# Nanobody mutations against a FeoA family protein

Target, a FeoA family protein: MYLASYENDKPCIIENLPDINLLNSLGLRKGSKVSIRSRQFFGGPLVVQIGTRCVAIDKKIAEQIIIKEVH

Starting nanobody, numbered sequentially along the chain: EVQLLESGGGLVQAGDSLRLSCAASGRTFSLFSMGWFRQAPGKEREFVAAILRGDGNTYYADSVKGRFTISRDNAKNTVYLQMNSLKPEDTAIYYCAAMIPGLIFDLLEPSFYNYWGQGTQVTVSS

Predicted complex (target, then binder):
Amino acid sequence: MYLASYENDKPCIIENLPDINLLNSLGLRKGSKVSIRSRQFFGGPLVVQIGTRCVAIDKKIAEQIIIKEVH
Amino acid sequence: EVQLLESGGGLVQAGDSLRLSCAASGRTFSLFSMGWFRQAPGKEREFVAAILRGDGNTYYADSVKGRFTISRDNAKNTVYLQMNSLKPEDTAIYYCAAMIPGLIFDLLEPSFYNYWGQGTQVTVSS
């Protein structure tokens, strides 16, 4: 399941993501628990909560992030 | 390449309201996401509120949520911070900040903001 298709304010776990150093340094790695705070209309960034950080990710990059639901 | 100037600070009583303004000049204001940060004496600069370019989604620190409102007027190149129900712990120098968003950024982190105003003092007495 892709992060960009997931519903807002529901936690999920990152299964796979692009190998981008800035994502990793901001805490987005395999196994990270995240939730979507918002998405902007017509291709704006995906805003993701991870721990105490609020990280905006370009939509094309966010579309490459694969997640699993937390049950 | 953008200059920011805050105004509207002052001395008020607890429970009062105050509106801060940040006038931008230089480059096209609509390209920027805008933020308000504050710094109390002896503390680190902390995030208060942000408003993204485009749809204008807003974000607030937990300590101000429900009391403060950030807004922007692109025609006037101005961002505002409406501060209601002020408390003594809101006492700080308030800074306006701007960034041109990259592909990945931390909305709450001061180091992602490229341009800063000189600050305006807000003092809330009990």

Every structure here is computed, and every statement about binding rests on a prediction of the interface rather than a measurement.

## Aspartate 55 to asparagine, leucine 107 to phenylalanine

Predicted affinity falls sharply from the starting design. In CDR2, Asp55 lies against target Gln40 and Phe41 and hydrogen-bonds to the Phe41 backbone, whereas neutral Asn55 makes no stable contact. In CDR3, the bulkier Phe107 reaches target Val47 and Ala56 but loses leucine's backbone hydrogen bond with Cys54. Either loss could be responsible.

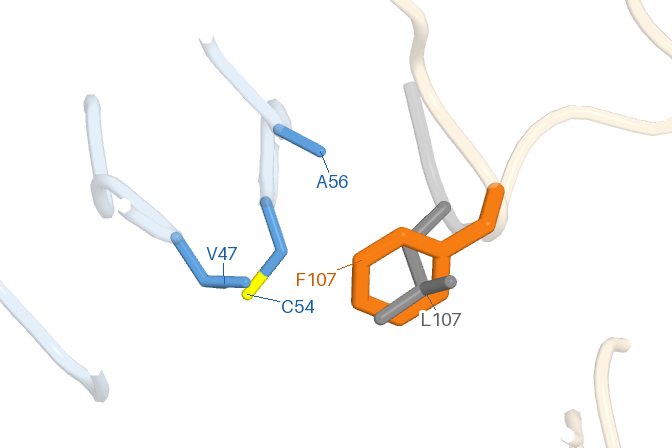
Leucine 107 to phenylalanine near target Val47, Cys54 and Ala56, with the old side chain gray, the new one orange and target residues blue. Here and below, any dashes link polar atoms that lie close in one sampled model; only those that persist from model to model count as bonds in the text.

## Isoleucine 104 to leucine, aspartate 106 to leucine

The calculation strongly disfavors this variant and cannot place it reliably. The nanobody's Ile104 normally sits in a hydrophobic patch of target Ile20, Leu22, Leu23 and Ile61, while its Asp106 forms a salt bridge with target Arg53. Leucine branches differently from isoleucine and has no charge to replace aspartate's, so both shape and electrostatics may suffer.

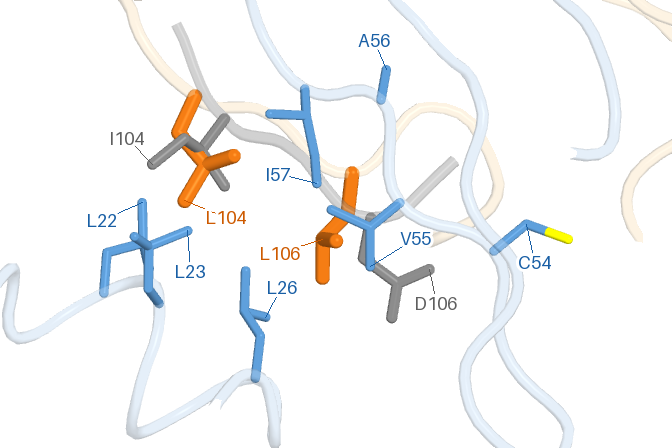
Isoleucine 104 and aspartate 106 to leucine, near target Leu22, Leu23, Leu26 and Cys54 to Ile57.

## Leucine 52 to proline, leucine 108 to tyrosine

This variant is much less likely to bind, by the model, and has no convincing pose. Leu52 only grazes the target, but proline could distort CDR2. In CDR3, Leu108 rests on target Cys54, where a tyrosine ring may fit poorly.

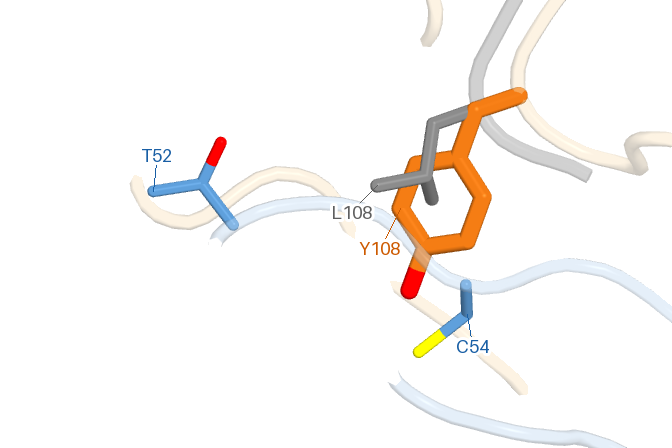
Leucine 108 to tyrosine beside target Thr52 and Cys54.

## Tyrosine 59 to glutamine, leucine 108 to isoleucine

Predicted affinity decreases. Tyr59, in CDR2, covers target Arg37, Val47 and Cys54 and hydrogen-bonds to Ser38. Glutamine keeps all but the Arg37 contact, perhaps because it lacks the broad ring. Ile108 leans on target Arg53 instead of Cys54, and the nanobody's Asp55 stops packing against Gln40.

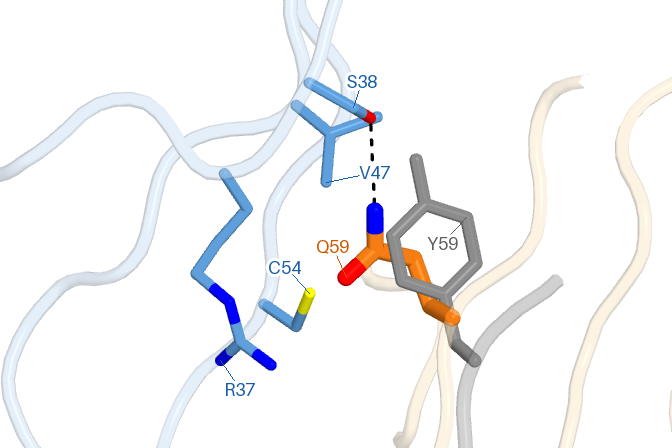
Tyrosine 59 to glutamine among target Arg37, Ser38, Val47 and Cys54.

## Leucine 107 to isoleucine, phenylalanine 112 to aspartate

Together these are expected to hurt badly, and the complex becomes uncertain. Isoleucine moves a branch next to the backbone that pairs with target Cys54. Later in CDR3, aspartate puts a charge where Phe112 meets target Leu26, probably a poor match for that hydrophobic helix residue.

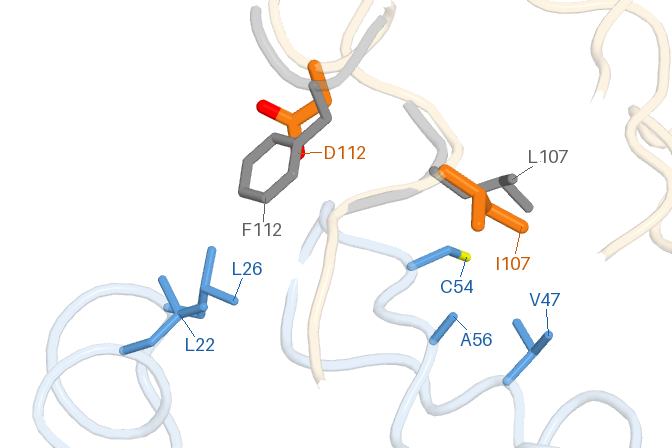
Leucine 107 to isoleucine and phenylalanine 112 to aspartate, near target Leu22, Leu26, Val47, Cys54 and Ala56.

## Arginine 53 to serine, phenylalanine 105 to tyrosine

Predicted affinity is essentially unchanged, and the starting design remains the best so far. The nanobody's CDR2 loses a backbone hydrogen bond to target Gln40 at position 53 but gains one at Asp55. In CDR3, Tyr105 keeps phenylalanine's packing and backbone hydrogen bond with target Ala56, so the added hydroxyl seems tolerated.

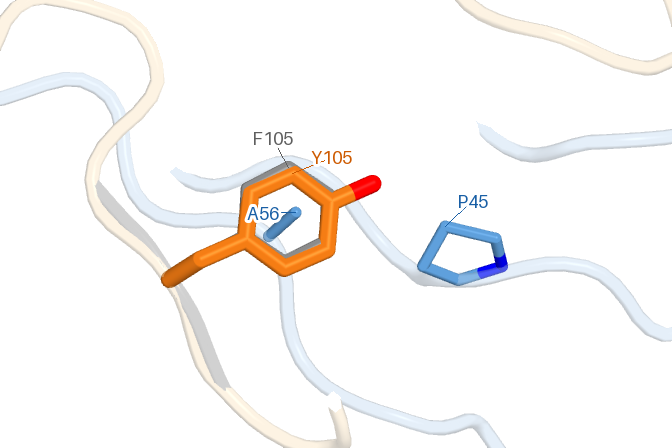
Phenylalanine 105 to tyrosine beside target Pro45 and Ala56.

## Phenylalanine 29 to serine, asparagine 57 to serine

The calculation favors this variant, which becomes the best design so far. Position 29, in CDR1, has no lasting target contact either way, and Ser57 in CDR2 gives up asparagine's hydrogen bond to target Ser38. Nearby, however, the nanobody's Phe32 now packs against target Gln40, Pro45 and Ala56. That may outweigh the lost bond and the lost packing of Asp55 on target Gln40 and Leu103 on target Ile61. Later variants inherit both serines.

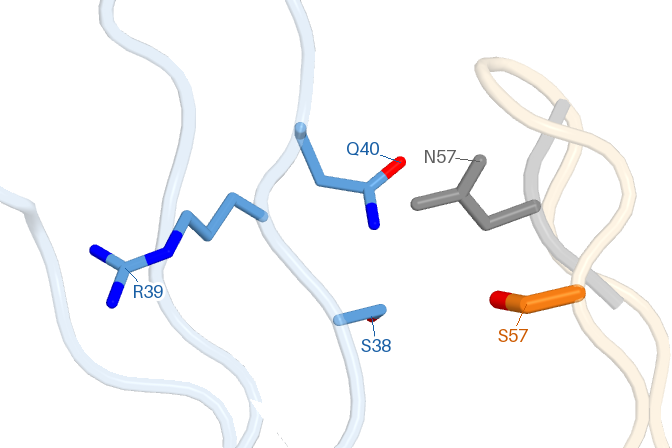
Asparagine 57 to serine next to target Ser38, Arg39 and Gln40.

## Aspartate 55 to phenylalanine, tyrosine 59 to lysine

Predicted affinity is far lower than for the best design so far, with no dependable pose. A phenylalanine side chain cannot hydrogen-bond to target Gln40 as Asp55 does. Lysine replaces the Tyr59 ring with a positive charge near target Arg37, which may repel it.

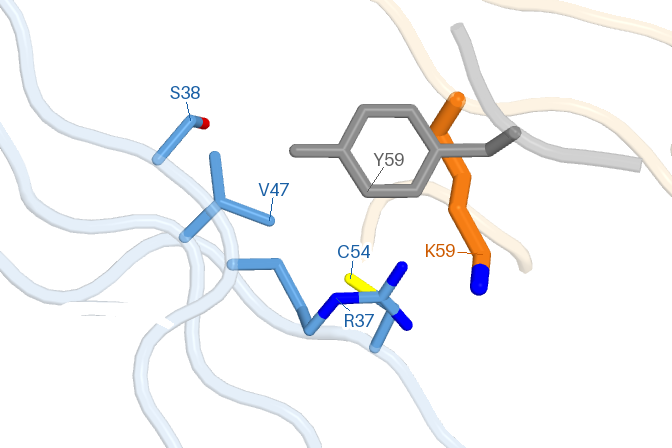
Tyrosine 59 to lysine among target Arg37, Ser38, Val47 and Cys54.

## Leucine 52 to glutamine, isoleucine 104 to methionine

The model finds binding far less likely and settles on no clear arrangement. Leu52 merely brushes target Ser38, Gln40 and Val47, so any role it has may lie in supporting CDR2. Methionine is hydrophobic but longer and more flexible than Ile104, and may fit the patch around target Leu22 and Leu23 less snugly.

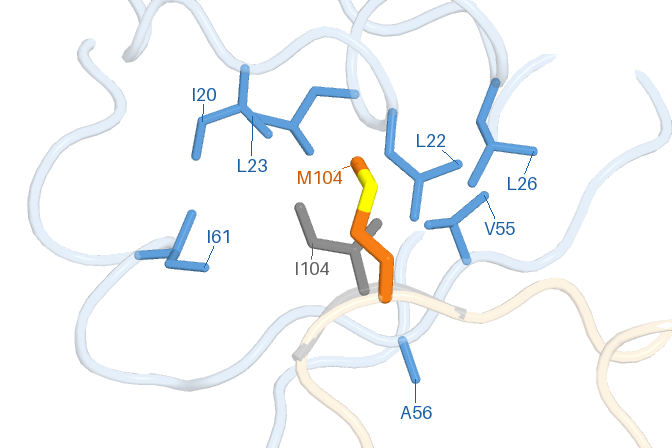
Isoleucine 104 to methionine, overlaid on the earlier design's pose, with target residues including Ile20, Leu22, Leu23 and Ile61.

## Serine 29 to phenylalanine, leucine 108 to asparagine

Predicted affinity decreases steeply. Asn108 still touches target Arg53 but trades leucine's packing on Cys54 for a hydrogen bond to its backbone. With Phe29 restored, the nanobody's Phe32 loses its target contacts, hinting that position 29 acts through CDR1 shape. Framework Lys65 also approaches the like-charged target Arg37. Regained packing by the nanobody's Asp55 and Leu103 does not compensate.

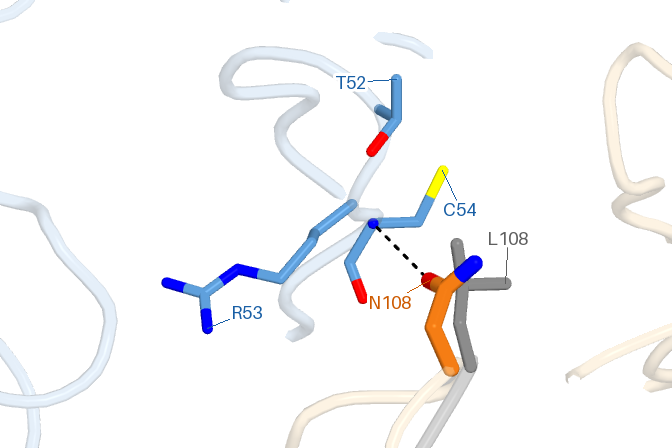
Leucine 108 to asparagine beside target Thr52, Arg53 and Cys54.

## Glycine 54 to asparagine, threonine 58 to tyrosine

The calculation shows no real preference, and these CDR2 mutations are not kept. Unlike glycine, Asn54 packs against target Gln40 and Phe41 and hydrogen-bonds to the Phe41 backbone. Tyr58, like threonine, only skims target Arg37. The contacts do not explain why nothing is gained.

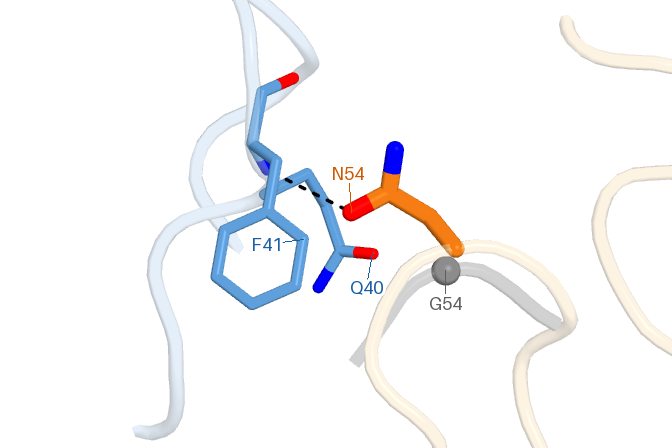
Glycine 54 to asparagine beside target Gln40 and Phe41.

## Leucine 52 to lysine, aspartate 106 to tyrosine

A large drop in affinity is predicted, and the pose is unreliable. Tyrosine cannot reproduce the salt bridge from Asp106 to target Arg53. Lysine adds a charge at position 52, where proline and glutamine also appear in strongly disfavored variants, though never alone.

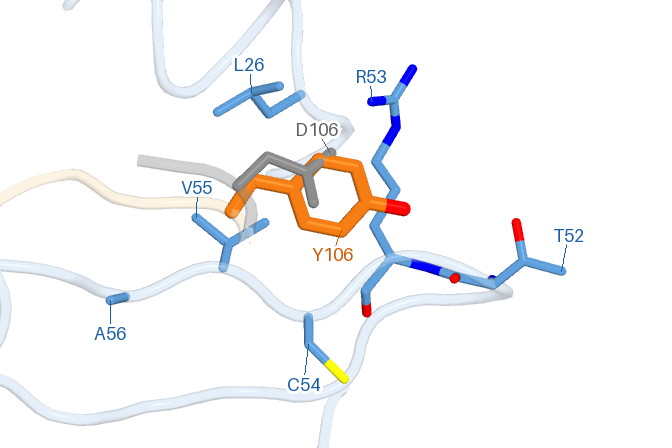
Aspartate 106 to tyrosine, overlaid on the earlier design's pose, with target Leu26 and Thr52 to Ala56.

## Aspartate 55 to glutamate, leucine 103 to glutamine

Predicted affinity is lower. The longer Glu55 packs along target Gln40, Phe41 and Phe42 and hydrogen-bonds to the backbone of both phenylalanines. In CDR3, Gln103 keeps the backbone bond with target Asp58 and adds contact with Ile61. Yet the nanobody's Phe32 loses its hold on target Gln40, Pro45 and Ala56, which may cost more than these additions provide.

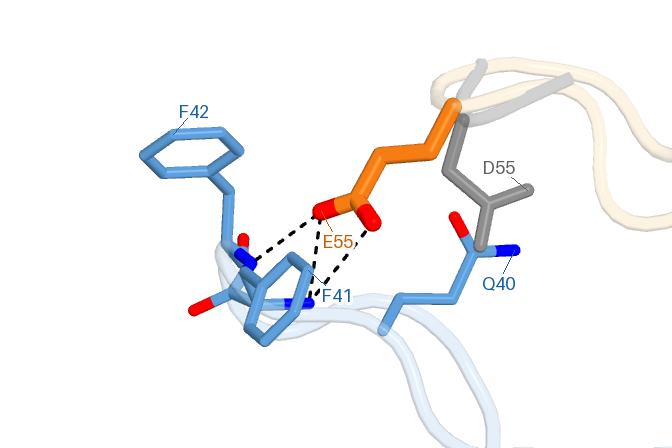
Aspartate 55 to glutamate near target Gln40, Phe41 and Phe42, with the old binder overlaid on the new pose.

## Methionine 34 to glutamate, phenylalanine 105 to valine

Predicted affinity increases, making this the best design so far, and both mutations join the two serines. Position 34, in CDR1, makes no stable target contact before or after. Val105 preserves the packing and backbone bond with target Ala56, and the nanobody's Asp55 gains a backbone hydrogen bond to target Gln40. Valine's preference for extended backbone may suit pairing with the target strand, but neither mutation can be credited alone.

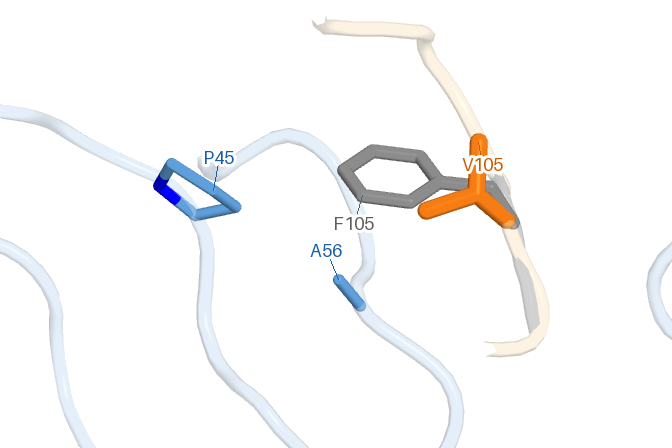
Phenylalanine 105 to valine beside target Pro45 and Ala56.

## Isoleucine 104 to methionine, aspartate 106 to tyrosine

This pair is heavily disfavored by the calculation and yields no trustworthy complex. It alters both the fit against the target's hydrophobic patch and the charge facing target Arg53. Both mutations appeared earlier alongside changes to the nanobody's Leu52, so a large predicted loss does not require changing that residue.

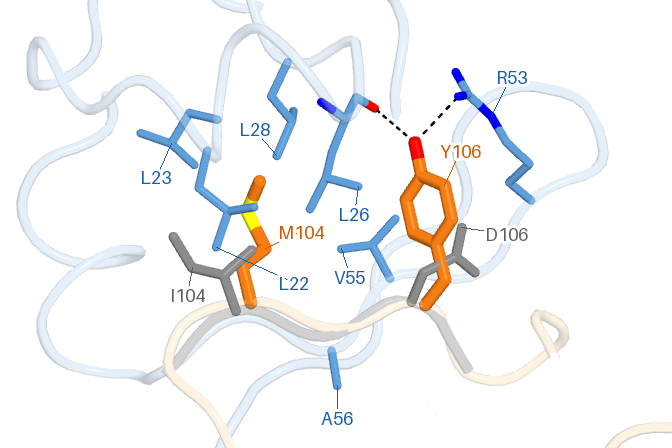
Isoleucine 104 to methionine and aspartate 106 to tyrosine, with target residues including Leu22, Leu23, Leu26 and Arg53.

## Tyrosine 59 to leucine, valine 105 to glycine

These mutations are expected to hurt. Leu59 still touches target Arg37 and Cys54 but loses Val47 and the Ser38 hydrogen bond. Gly105 keeps the backbone bond with target Ala56 but has no side chain to pack there. The nanobody's Asp55 also stops packing on target Phe41. New CDR2 hydrogen bonds to target Ser38 and Gln40, and Leu103 touching target Ile61, apparently fall short of compensating.

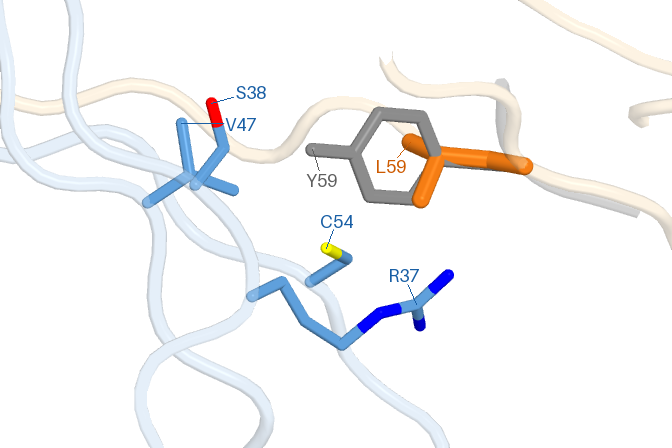
Tyrosine 59 to leucine among target Arg37, Ser38, Val47 and Cys54.

## Serine 57 to isoleucine, leucine 107 to aspartate

By the model, binding becomes much less likely, and the nanobody's placement is uncertain. Isoleucine adds bulk where Ser57 lightly meets target Ser38 and Gln40. Aspartate puts a charge where Leu107 covers target Val47 and Cys54, a nonpolar surface on which it would probably be costly to bury.

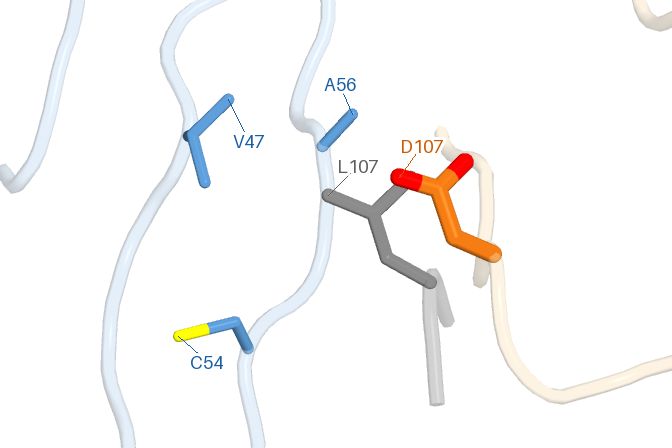
Leucine 107 to aspartate near target Val47, Cys54 and Ala56.

## Tyrosine 59 to valine, aspartate 106 to phenylalanine

Predicted affinity is far lower, with no well-defined pose. Valine has neither the reach of Tyr59 nor a hydroxyl to offer target Ser38, and phenylalanine removes the salt bridge with target Arg53.

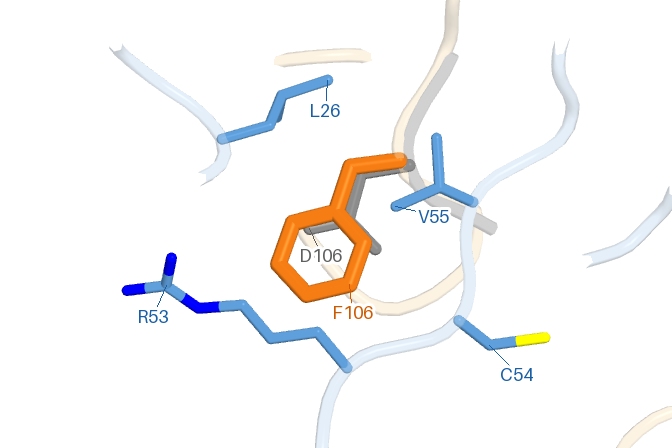
Aspartate 106 to phenylalanine near target Leu26, Arg53, Cys54 and Val55.

## The resulting design and what the target wants

The best design overall carries phenylalanine 29 to serine, methionine 34 to glutamate, asparagine 57 to serine and phenylalanine 105 to valine. Its predicted affinity is far higher than the starting design's, and its interface is modelled with confidence.

Final nanobody: EVQLLESGGGLVQAGDSLRLSCAASGRTSSLFSEGWFRQAPGKEREFVAAILRGDGSTYYADSVKGRFTISRDNAKNTVYLQMNSLKPEDTAIYYCAAMIPGLIVDLLEPSFYNYWGQGTQVTVSS

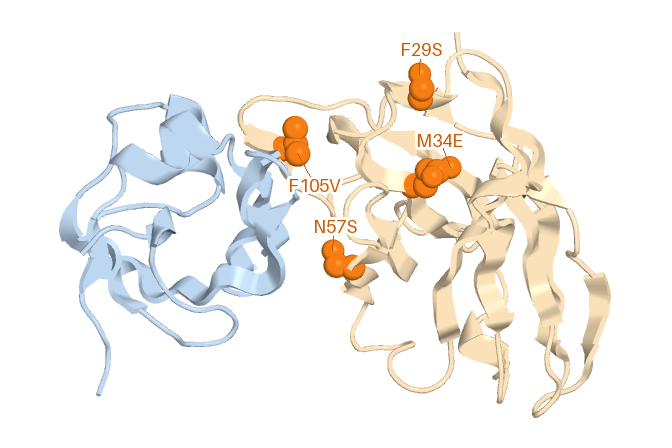
The final complex, with the target pale blue, the binder pale orange and side chains that differ from the start shown as orange spheres.

The predictions favor a CDR3 that runs along the target strand, with backbone hydrogen bonds from nanobody positions 103, 105 and 107 to target Asp58, Ala56 and Cys54. They favor isoleucine at 104 for the hydrophobic patch, aspartate at 106 for target Arg53, and leucines at 107 and 108 around target Cys54. Phe112 covers target Leu26. Position 105 accepts an aromatic ring, but valine is enough.

Outside CDR3, the favored nanobody has Tyr59 supplying both packing and a hydrogen bond to target Ser38, Asp55 at target Gln40 and Phe41, and Phe32 against target Pro45 and Ala56, accompanied by small serines at 29 and 57.

The predictions argue against removing the charge at 106, putting charges on hydrophobic contacts, replacing Leu52 or Tyr59, and making even conservative swaps at 104 or 107. Extra CDR2 contacts bring no predicted gain in themselves. Because every variant pairs two mutations, these preferences at single positions remain inferences.